The target was a NUDIX domain-containing protein from Soehngenia longivitae.

Target sequence: MVMIMLINYFVTAFLRYNNSFLLQKRSEEAKIAPGMWYGVGGHIESNEFQTPNVAILREIYEETGLDSNVIDSINLKYVALNYEDSIYINYIYFGSIKTNKVIANDEGDLTFVEIEEIKLKKFHPLISACLEHGINDNSNAIYTAILDVNGNTKFVEIRGEIDER

Starting binder sequence: SKLKQLIITALILRLGLQVQAPGNQKYVQKMSELYDKYEAEGDVKGFFESDEFQQIVRDLAKDNGLSDALADYTILKVYDVFFKN

Predicted starting complex, target first:
């Protein structure tokens, strides 16, 4: 029998401005992590499955009005994996921006949160783990971040050190 | 199952590959069938230790330009994620 895995694909960006990150609070009606804080991002569209870097730039522009002119850097850091009712894969990017001038709206939950105040916000455990790890990791390594069945997040470097001899 | 899907997905992601890529899906299917066989006998550890699993992962790696060493190491790392802690 052919295995059919339902996979939900997301992109997320943690955009840094000075000593702060641009974060937002999820709707209380959200399927995943209702009422919890999150980065900028959303679902990958069907034509973007092979280009998550295109998806994240689209989401950033749609949600914040920021485009490539004000984005200093944006790099994939985590491929986050968890299971709720199906497999969820979230491509998590870290980036820096030249401005804190974002498009606000009446439903706008976008907030520049100082790094030392992040601990006061409630996040989904996988997201919290990735944000915390990413703030402290200065390497160029990219990780799979796995929320295991016991609620712990494990980090495994993608194509880590191996013996190729 | 939930654990099966996590294990197979984690393995493919650890190799830096995409689960939904057409060339990789045949290996997802092979791993799933093998896992189900071992799970039905209550021996998921045996799945990880089997020569069949090793060969499936090596073939997946080879088709994507990756080495046997990376395939073998990936099996160990994925096992550690799910069963050592």
């Amino acid at each position: 029998m052919v295995m059919i895995m339902l996979i939900n694909y997301f992109v997320t960006a943690f955009l840094r401005y000075n000593n702060s990150f641009l974060l937002q609070k999820r709707s209380e009606e959200a399927k995943i992590a209702p009422g919890m804080w999150y980065g900028v991002g959303g679902h990958i569209e069907s034509n973007e499955f092979q280009t998550p870097n295109v998806a994240i730039l689209r989401e950033i522009y749609e949600e914040t009005g920021l485009d490539s002119n004000v984005i200093d850097s944006i790099n994939l850091k985590y491929v986050a994996l968890n299971y709720e009712d199906s497999i969820y894969i979230n491509y998590i990017y870290f980036g820096s921006i030249k401005t804190n001038k974002v498009i606000a709206n009446d439903e706008g939950d976008l907030t520049f949160v100082e790094i030392e105040e992040i601990k006061l916000k409630k996040f989904h455990p996988l997201i919290s783990a990735c944000l915390e790890h990413g703030i402290n990791d200065n390497s160029n390594a990219i990780y799979t971040a796995i929320l295991d069945v016991n609620g712990n997040t494990k980090f495994v470097e993608i194509r880590g050190e191996i013996d190729e001899r | 199952s939930k654990l099966k899907q996590l294990i197979i997905t984690a393995l493919i992601l650890r190799l830096g590959l995409q689960v939904q890529a057409p060339g990789n899906q045949k290996y997802v299917q092979k791993m799933s069938e093998l896992y189900d066989k071992y799970e039905a006998e209550g021996d998921v550890k045996g799945f990880f230790e089997s020569d069949e699993f090793q060969q499936i992962v090596r073939d997946l790696a080879k088709d994507n330009g990756l080495s046997d060493a990376l395939a073998d190491y990936t099996i160990l790392k994925v096992y550690d994620v799910f069963f050592k802690n």

All structures and outcomes below were computed, and none has been tested experimentally.

The first mutant was Lys2→Val + Leu13→Ala, both in the binder's first helix. Lys2 had rested against target Tyr83, and Leu13 against target Val79, Leu81, Ile89 and Thr144. Against the running best, still the starting design, it was predicted to lose heavily on affinity. No reliable bound arrangement emerged. Alanine probably left this largely hydrophobic patch underfilled, although Val2 may also have contributed.

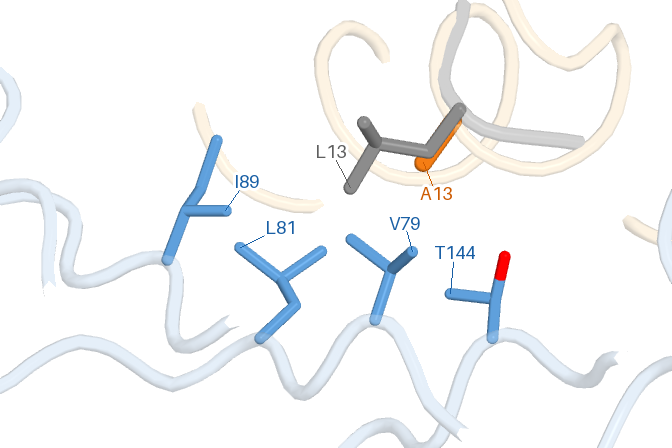
Leu13→Ala, overlaid on the earlier design's pose, by target Val79, Leu81, Ile89 and Thr144, with the old side chain gray, the new one orange and target residues blue. These views use one predicted model apiece and draw its polar contacts as dashes; some don't hold up in repeat predictions, and the text doesn't count them.

Arg14→Lys + Leu15→Val altered the end of the same helix. Arg14 had touched target Val156 and hydrogen-bonded to the backbones of Glu157 and Arg159, while the Leu15 backbone bonded to target Arg159. The pair greatly weakened predicted binding, and the binder could not be placed with confidence. Either mutation may have disturbed the hydrogen bonding to the target's C-terminal segment.

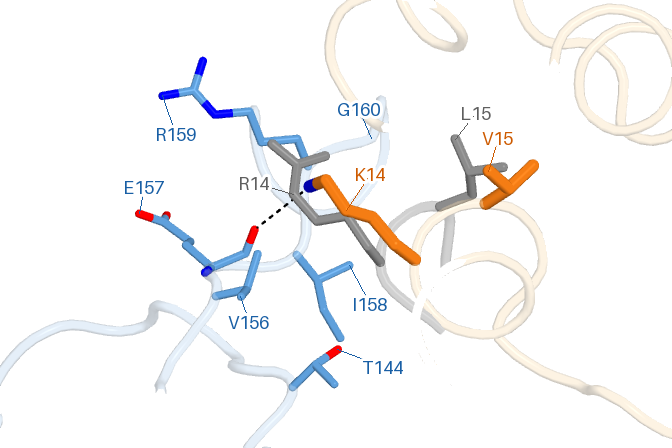
Arg14→Lys + Leu15→Val near target Val156, Glu157, Arg159 and Gly160.

Gln5→Pro replaced a first-helix residue that lay against target Met5, Tyr83 and Ile87. This mutant was predicted to bind about as tightly as the running best and was not kept. Proline retained Tyr83 and Ile87 but lost Met5. Its ring apparently supplied enough nonpolar surface, and helices often tolerate proline near their start.

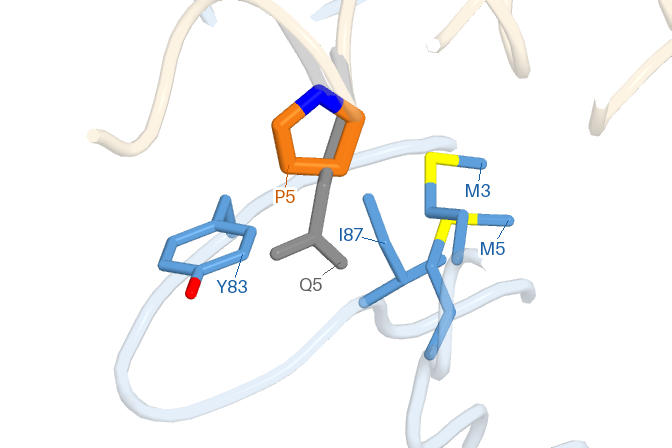
Gln5→Pro near target Met5, Tyr83 and Ile87.

Phe53→Leu + Leu70→Asp changed binder helices 4 and 5. Phe53 had made no lasting target contact, and Leu70 had touched target Arg159. With both in place, predicted binding rose, and this became the running best. Neither new residue contacted the target consistently, so contacts did not explain the gain. Aspartate may have complemented the nearby arginine's charge, or Leu53 may have adjusted the binder's fold.

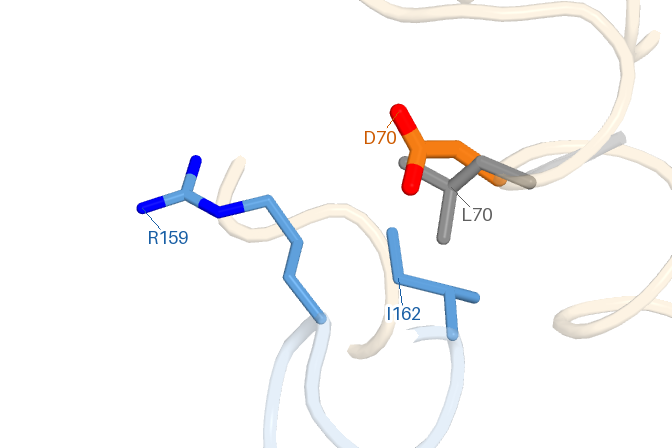
Leu70→Asp near target Arg159 and Ile162.

Lys2→Leu + Leu66→Pro came next. Lys2 had met target Tyr83, and Leu66, in the loop before helix 5, had met target Arg159. Against the running best, the mutant lost by a wide margin on predicted affinity. Leu2 still reached Tyr83, but binder Gln5 no longer did, and Pro66 had no steady partner. Proline may have distorted the loop, though both mutants lacking Lys2 had now fared badly.

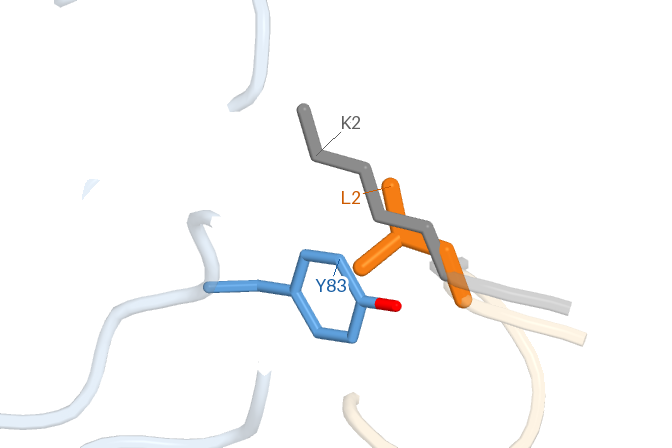
Lys2→Leu beside target Tyr83.

Ala69→Ser changed a helix 5 residue with no persistent target contact. The mutation left predicted binding essentially as it was and was not retained. Serine also stayed clear of the target, so its hydroxyl presumably had little to offer.

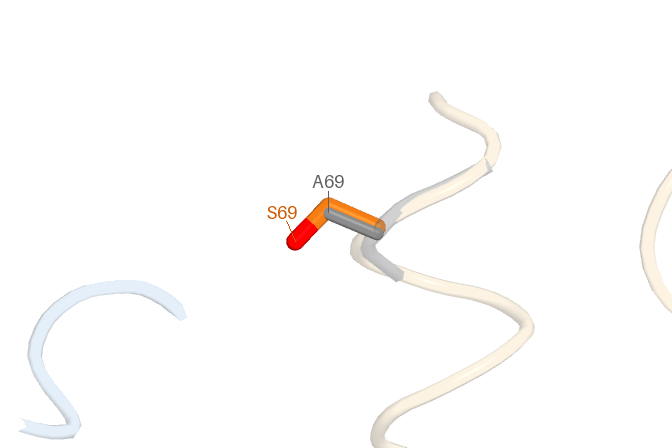
Ala69→Ser, with no target residue close enough to be drawn.

Arg14→Tyr + Gln20→Leu involved the first helix and the following loop. Arg14 had touched target Val156 and Arg159 and bonded to the Glu157 and Arg159 backbones, while Gln20 lay on target Tyr9. The mutant was predicted to bind far more loosely than the running best. Tyr14 kept Val156 and the Arg159 backbone bond and reached Thr144, but lost the Glu157 bond. Leu20 touched target Ile7 and Tyr9. Despite some new contacts elsewhere, binder Leu6, Leu13 and Gln29 lost target Asn82, Thr144 and Met3, respectively. The bulky ring may have shifted the helix, but Leu20 could not be excluded.

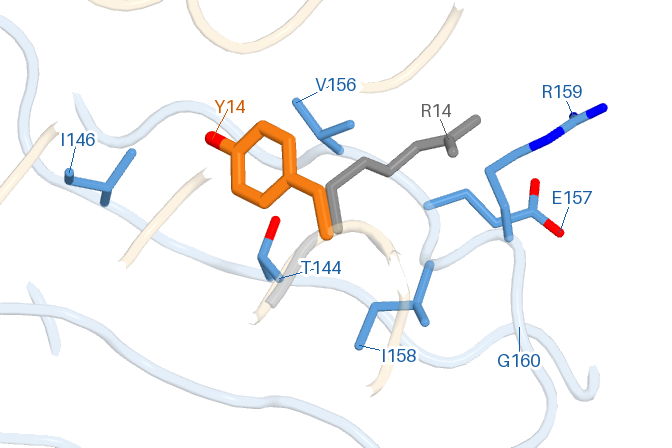
Arg14→Tyr near target Thr144, Val156, Glu157 and Arg159.

Arg14→Val changed only the arginine, with its contacts to target Val156, Glu157 and Arg159. With valine in place, predicted binding rose, and the mutant became the running best. Val14 sat against target Thr144 and Val156 and kept the backbone bond to Arg159. Binder Tyr73 now touched Val156 and took over the Glu157 backbone bond, while Ile8 gained target Met3. Binder Gln29 and Leu66 lost packing against Met3 and Arg159, respectively. A compact hydrophobic residue probably fitted the target's strand surface better and left room for Tyr73.

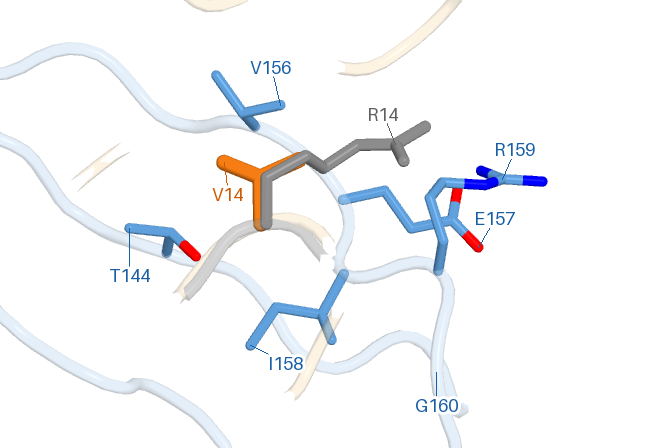
Arg14→Val near target Thr144, Val156, Glu157 and Arg159.

Leu15→Ser + Gly16→Lys altered the first helix's exit. Leu15 had shared a backbone hydrogen bond with target Gly160, and Gly16 had only grazed target Ile158, Gly160, Glu161 and Ile162. Against the running best, the mutant was predicted to lose on affinity. Ser15 lost the bond, whereas Lys16 lay against those same residues and bonded to the Glu161 backbone. The added contacts may not have compensated for losing a glycine that let the chain turn, or for the change at position 15.

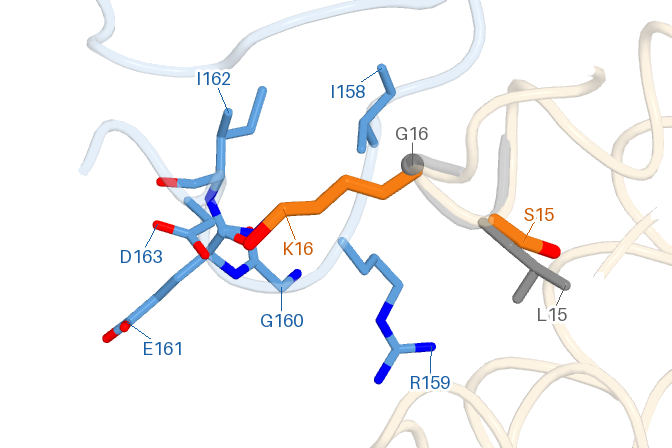
Leu15→Ser + Gly16→Lys beside the target segment from Ile158 to Asp163.

Ile8→Val shortened a first-helix side chain that touched target Met3. It left predicted binding about the same and was not kept. Val8 no longer held Met3, binder Gln18 lost its bond to the target Phe49 backbone, and the binder Val81 backbone gained one to target Lys154. The Met3 contact therefore seemed peripheral.

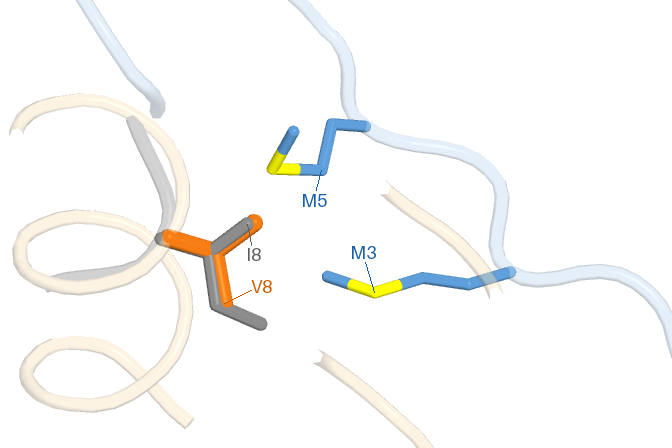
Ile8→Val near target Met3 and Met5.

Thr74→Ala + Asn85→His changed helix 5 and the binder's last residue, which had only brushed target Arg159 and Lys154, respectively. This mutant was expected to bind much like the running best and was set aside. Neither replacement made a steady contact. Binder Ile8 lost Met3 and binder Val81 gained the Lys154 bond. Both mutated sites were probably too marginal to matter.

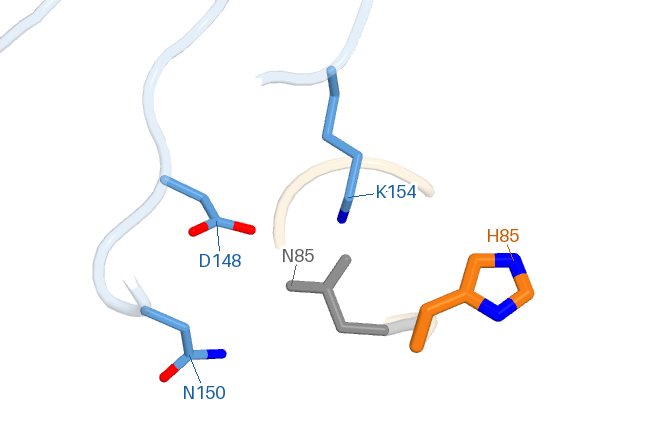
Asn85→His near target Asp148, Asn150 and Lys154.

Gln29→Leu + Leu66→Gln followed. Gln29, in helix 2, had bonded to the backbones of target Met1 and Met3 and touched Val2, and Leu66 had rested on target Gly160. With both in place, predicted binding stayed level, and the running best was unchanged. Gln66 kept Gly160, but Leu29, lacking an amide, only skimmed target Ile4. Binder Lys4 and Ile8 lost Met3, and Leu13 lost Thr144. Gripping the target's N-terminus apparently added little.

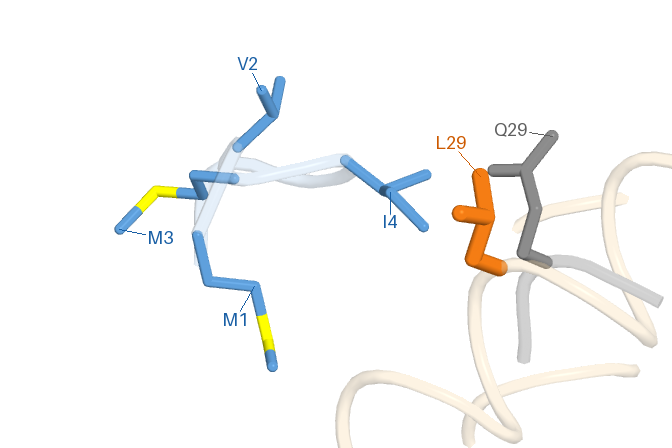
Gln29→Leu near target Met1, Val2, Met3 and Ile4.

Leu13→Asp + Gly16→Leu replaced the leucine seated on target Val79, Leu81, Ile89 and Thr144 and the glycine that lightly touched the target's C-terminal loop. Against the running best, the mutant lost on predicted affinity. Asp13 kept Val79 and made a backbone bond to Thr144 but gave up Leu81 and Ile89, while Leu16 touched target Ile158. Binder Phe82 lost target Ile146, although Gln18 and Val81 gained bonds to target Tyr91 and Lys154. A charge on the hydrophobic patch was a likely cause, as was losing the glycine.

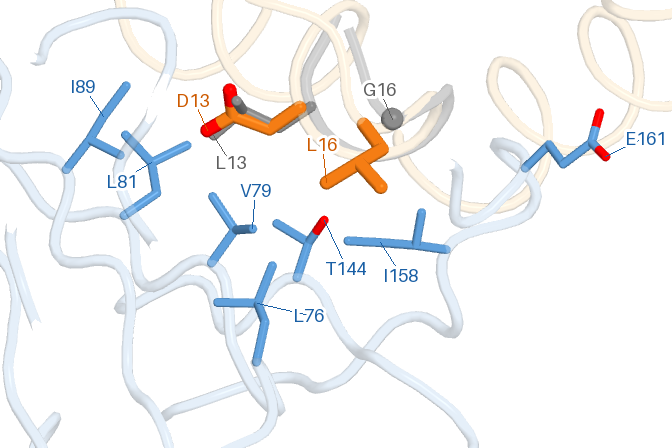
Leu13→Asp + Gly16→Leu near target Val79, Leu81, Ile89, Thr144 and Ile158.

Leu15→Phe enlarged the residue whose backbone bonded to target Gly160. The mutation left predicted binding roughly unchanged and was not carried forward. Phe15 made the same bond and no other contact, suggesting that this position engaged the target mainly through its main chain.

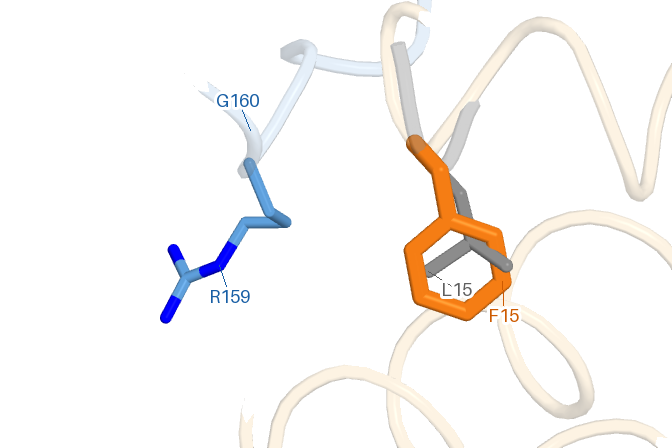
Leu15→Phe near target Arg159 and Gly160.

Leu15→Gln + Gln20→Asp paired that position with the loop glutamine that touched and hydrogen-bonded to target Tyr9. The mutant was predicted to bind about as well as the running best, which was retained. Asp20 preserved both interactions, presumably because it too could accept a hydrogen bond. Gln15 only grazed target Ile158 and Gly160, so the Gly160 bond appeared dispensable. Binder Leu13 and Asp70 lost packing on Thr144 and Arg159, and Val81 gained the Lys154 bond.

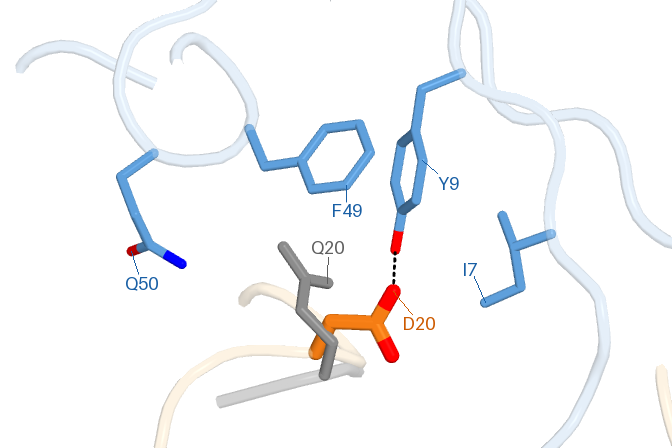
Gln20→Asp near target Ile7, Tyr9, Phe49 and Gln50.

Gln5→Pro was then tested in the current background, where Gln5 still touched target Met5, Tyr83 and Ile87. With proline in place, predicted binding stayed level, and it was not adopted. Again only Met5 was lost, suggesting that this contact contributed little.

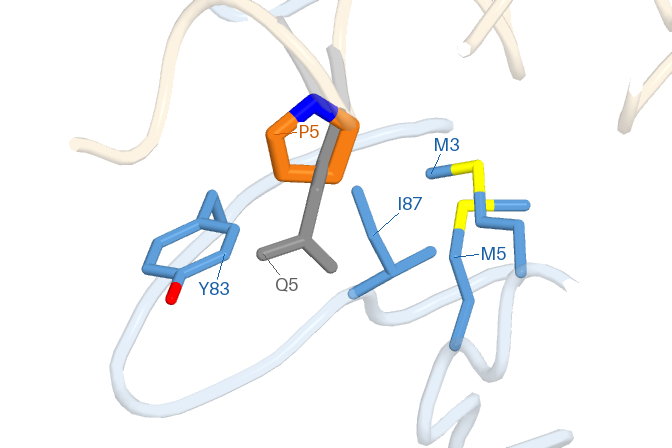
Gln5→Pro beside target Met3, Met5, Tyr83 and Ile87.

Ser32→Val + Asp70→Gly changed a helix 2 residue touching target Met3 and the aspartate that by now formed a salt bridge with target Arg159. Against the running best, the mutant roughly tied on predicted affinity and was not kept. Val32 and Gly70 only brushed target Met3 and Glu161. Binder Val14 lost its Arg159 backbone bond, and Ile8 and Phe82 lost Met3 and Ile146. New backbone bonds from binder Gly65 and Ser67 to target Asp163 and Glu161 may have compensated.

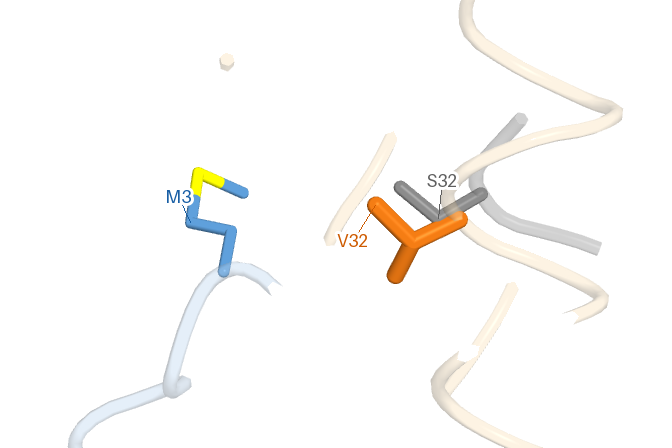
Ser32→Val beside target Met3.

Asp70→Ile changed only the helix 5 residue that lay against and paired with target Arg159. It left predicted binding about as it was and was not retained. Ile70 still touched Arg159, without a salt bridge. Binder Val14 lost its Arg159 backbone bond, and Leu13 and Phe82 lost Thr144 and Ile146. Charge pairing thus seemed unnecessary here, which cautioned against crediting the earlier gain to Asp70 alone.

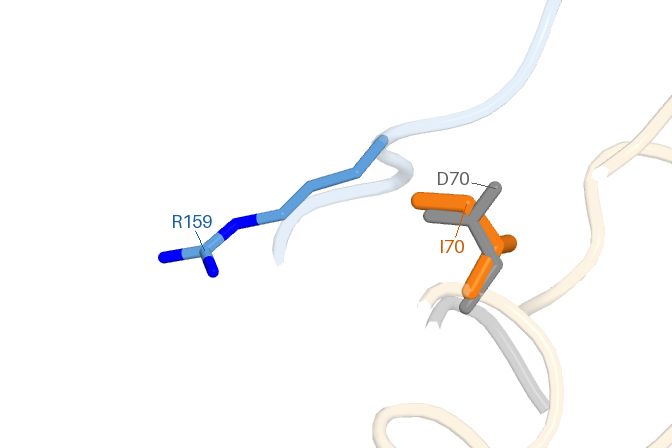
Asp70→Ile beside target Arg159.

The best design overall carried Arg14→Val + Phe53→Leu + Leu70→Asp. It was predicted to bind far better than the starting design, with a confidently modelled interface.

Final binder sequence: SKLKQLIITALILVLGLQVQAPGNQKYVQKMSELYDKYEAEGDVKGFFESDELQQIVRDLAKDNGLSDADADYTILKVYDVFFKN

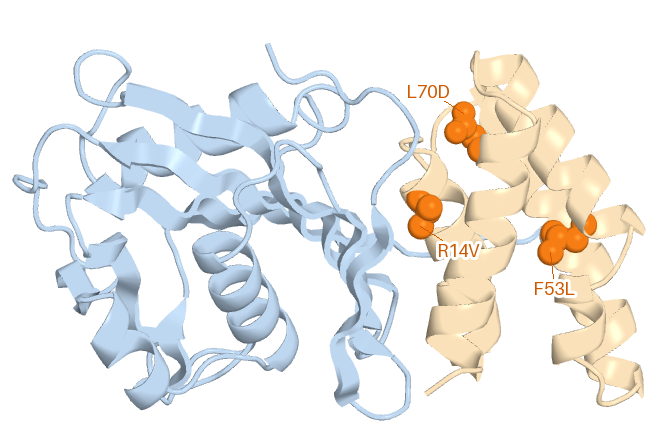
The final complex, with the target pale blue, the binder pale orange and side chains that differ from the start as orange spheres.

The predictions favored a binder whose first helix covered the target's hydrophobic strands, with Leu6 on target Leu81, Tyr83 and Ile87, and Leu13 on target Val79, Leu81, Ile89 and Thr144. Position 14 favored compact, nonpolar valine against target Thr144 and Val156, the only mutation shown to help on its own. In helix 5, Tyr73, Lys77, Val81 and Phe82 extended the interface over target Ile146, Lys154 and Val156, although they were never varied. Binder positions 5, 8, 15, 29, 32, 69, 70, 74 and 85 tolerated at least some change, and position 20 accepted either glutamine or aspartate against target Tyr9. The predictions disfavored alanine or aspartate at 13, lysine or tyrosine at 14, proline at 66, and replacement of Lys2 or Gly16, though each of these warnings rested on double mutants.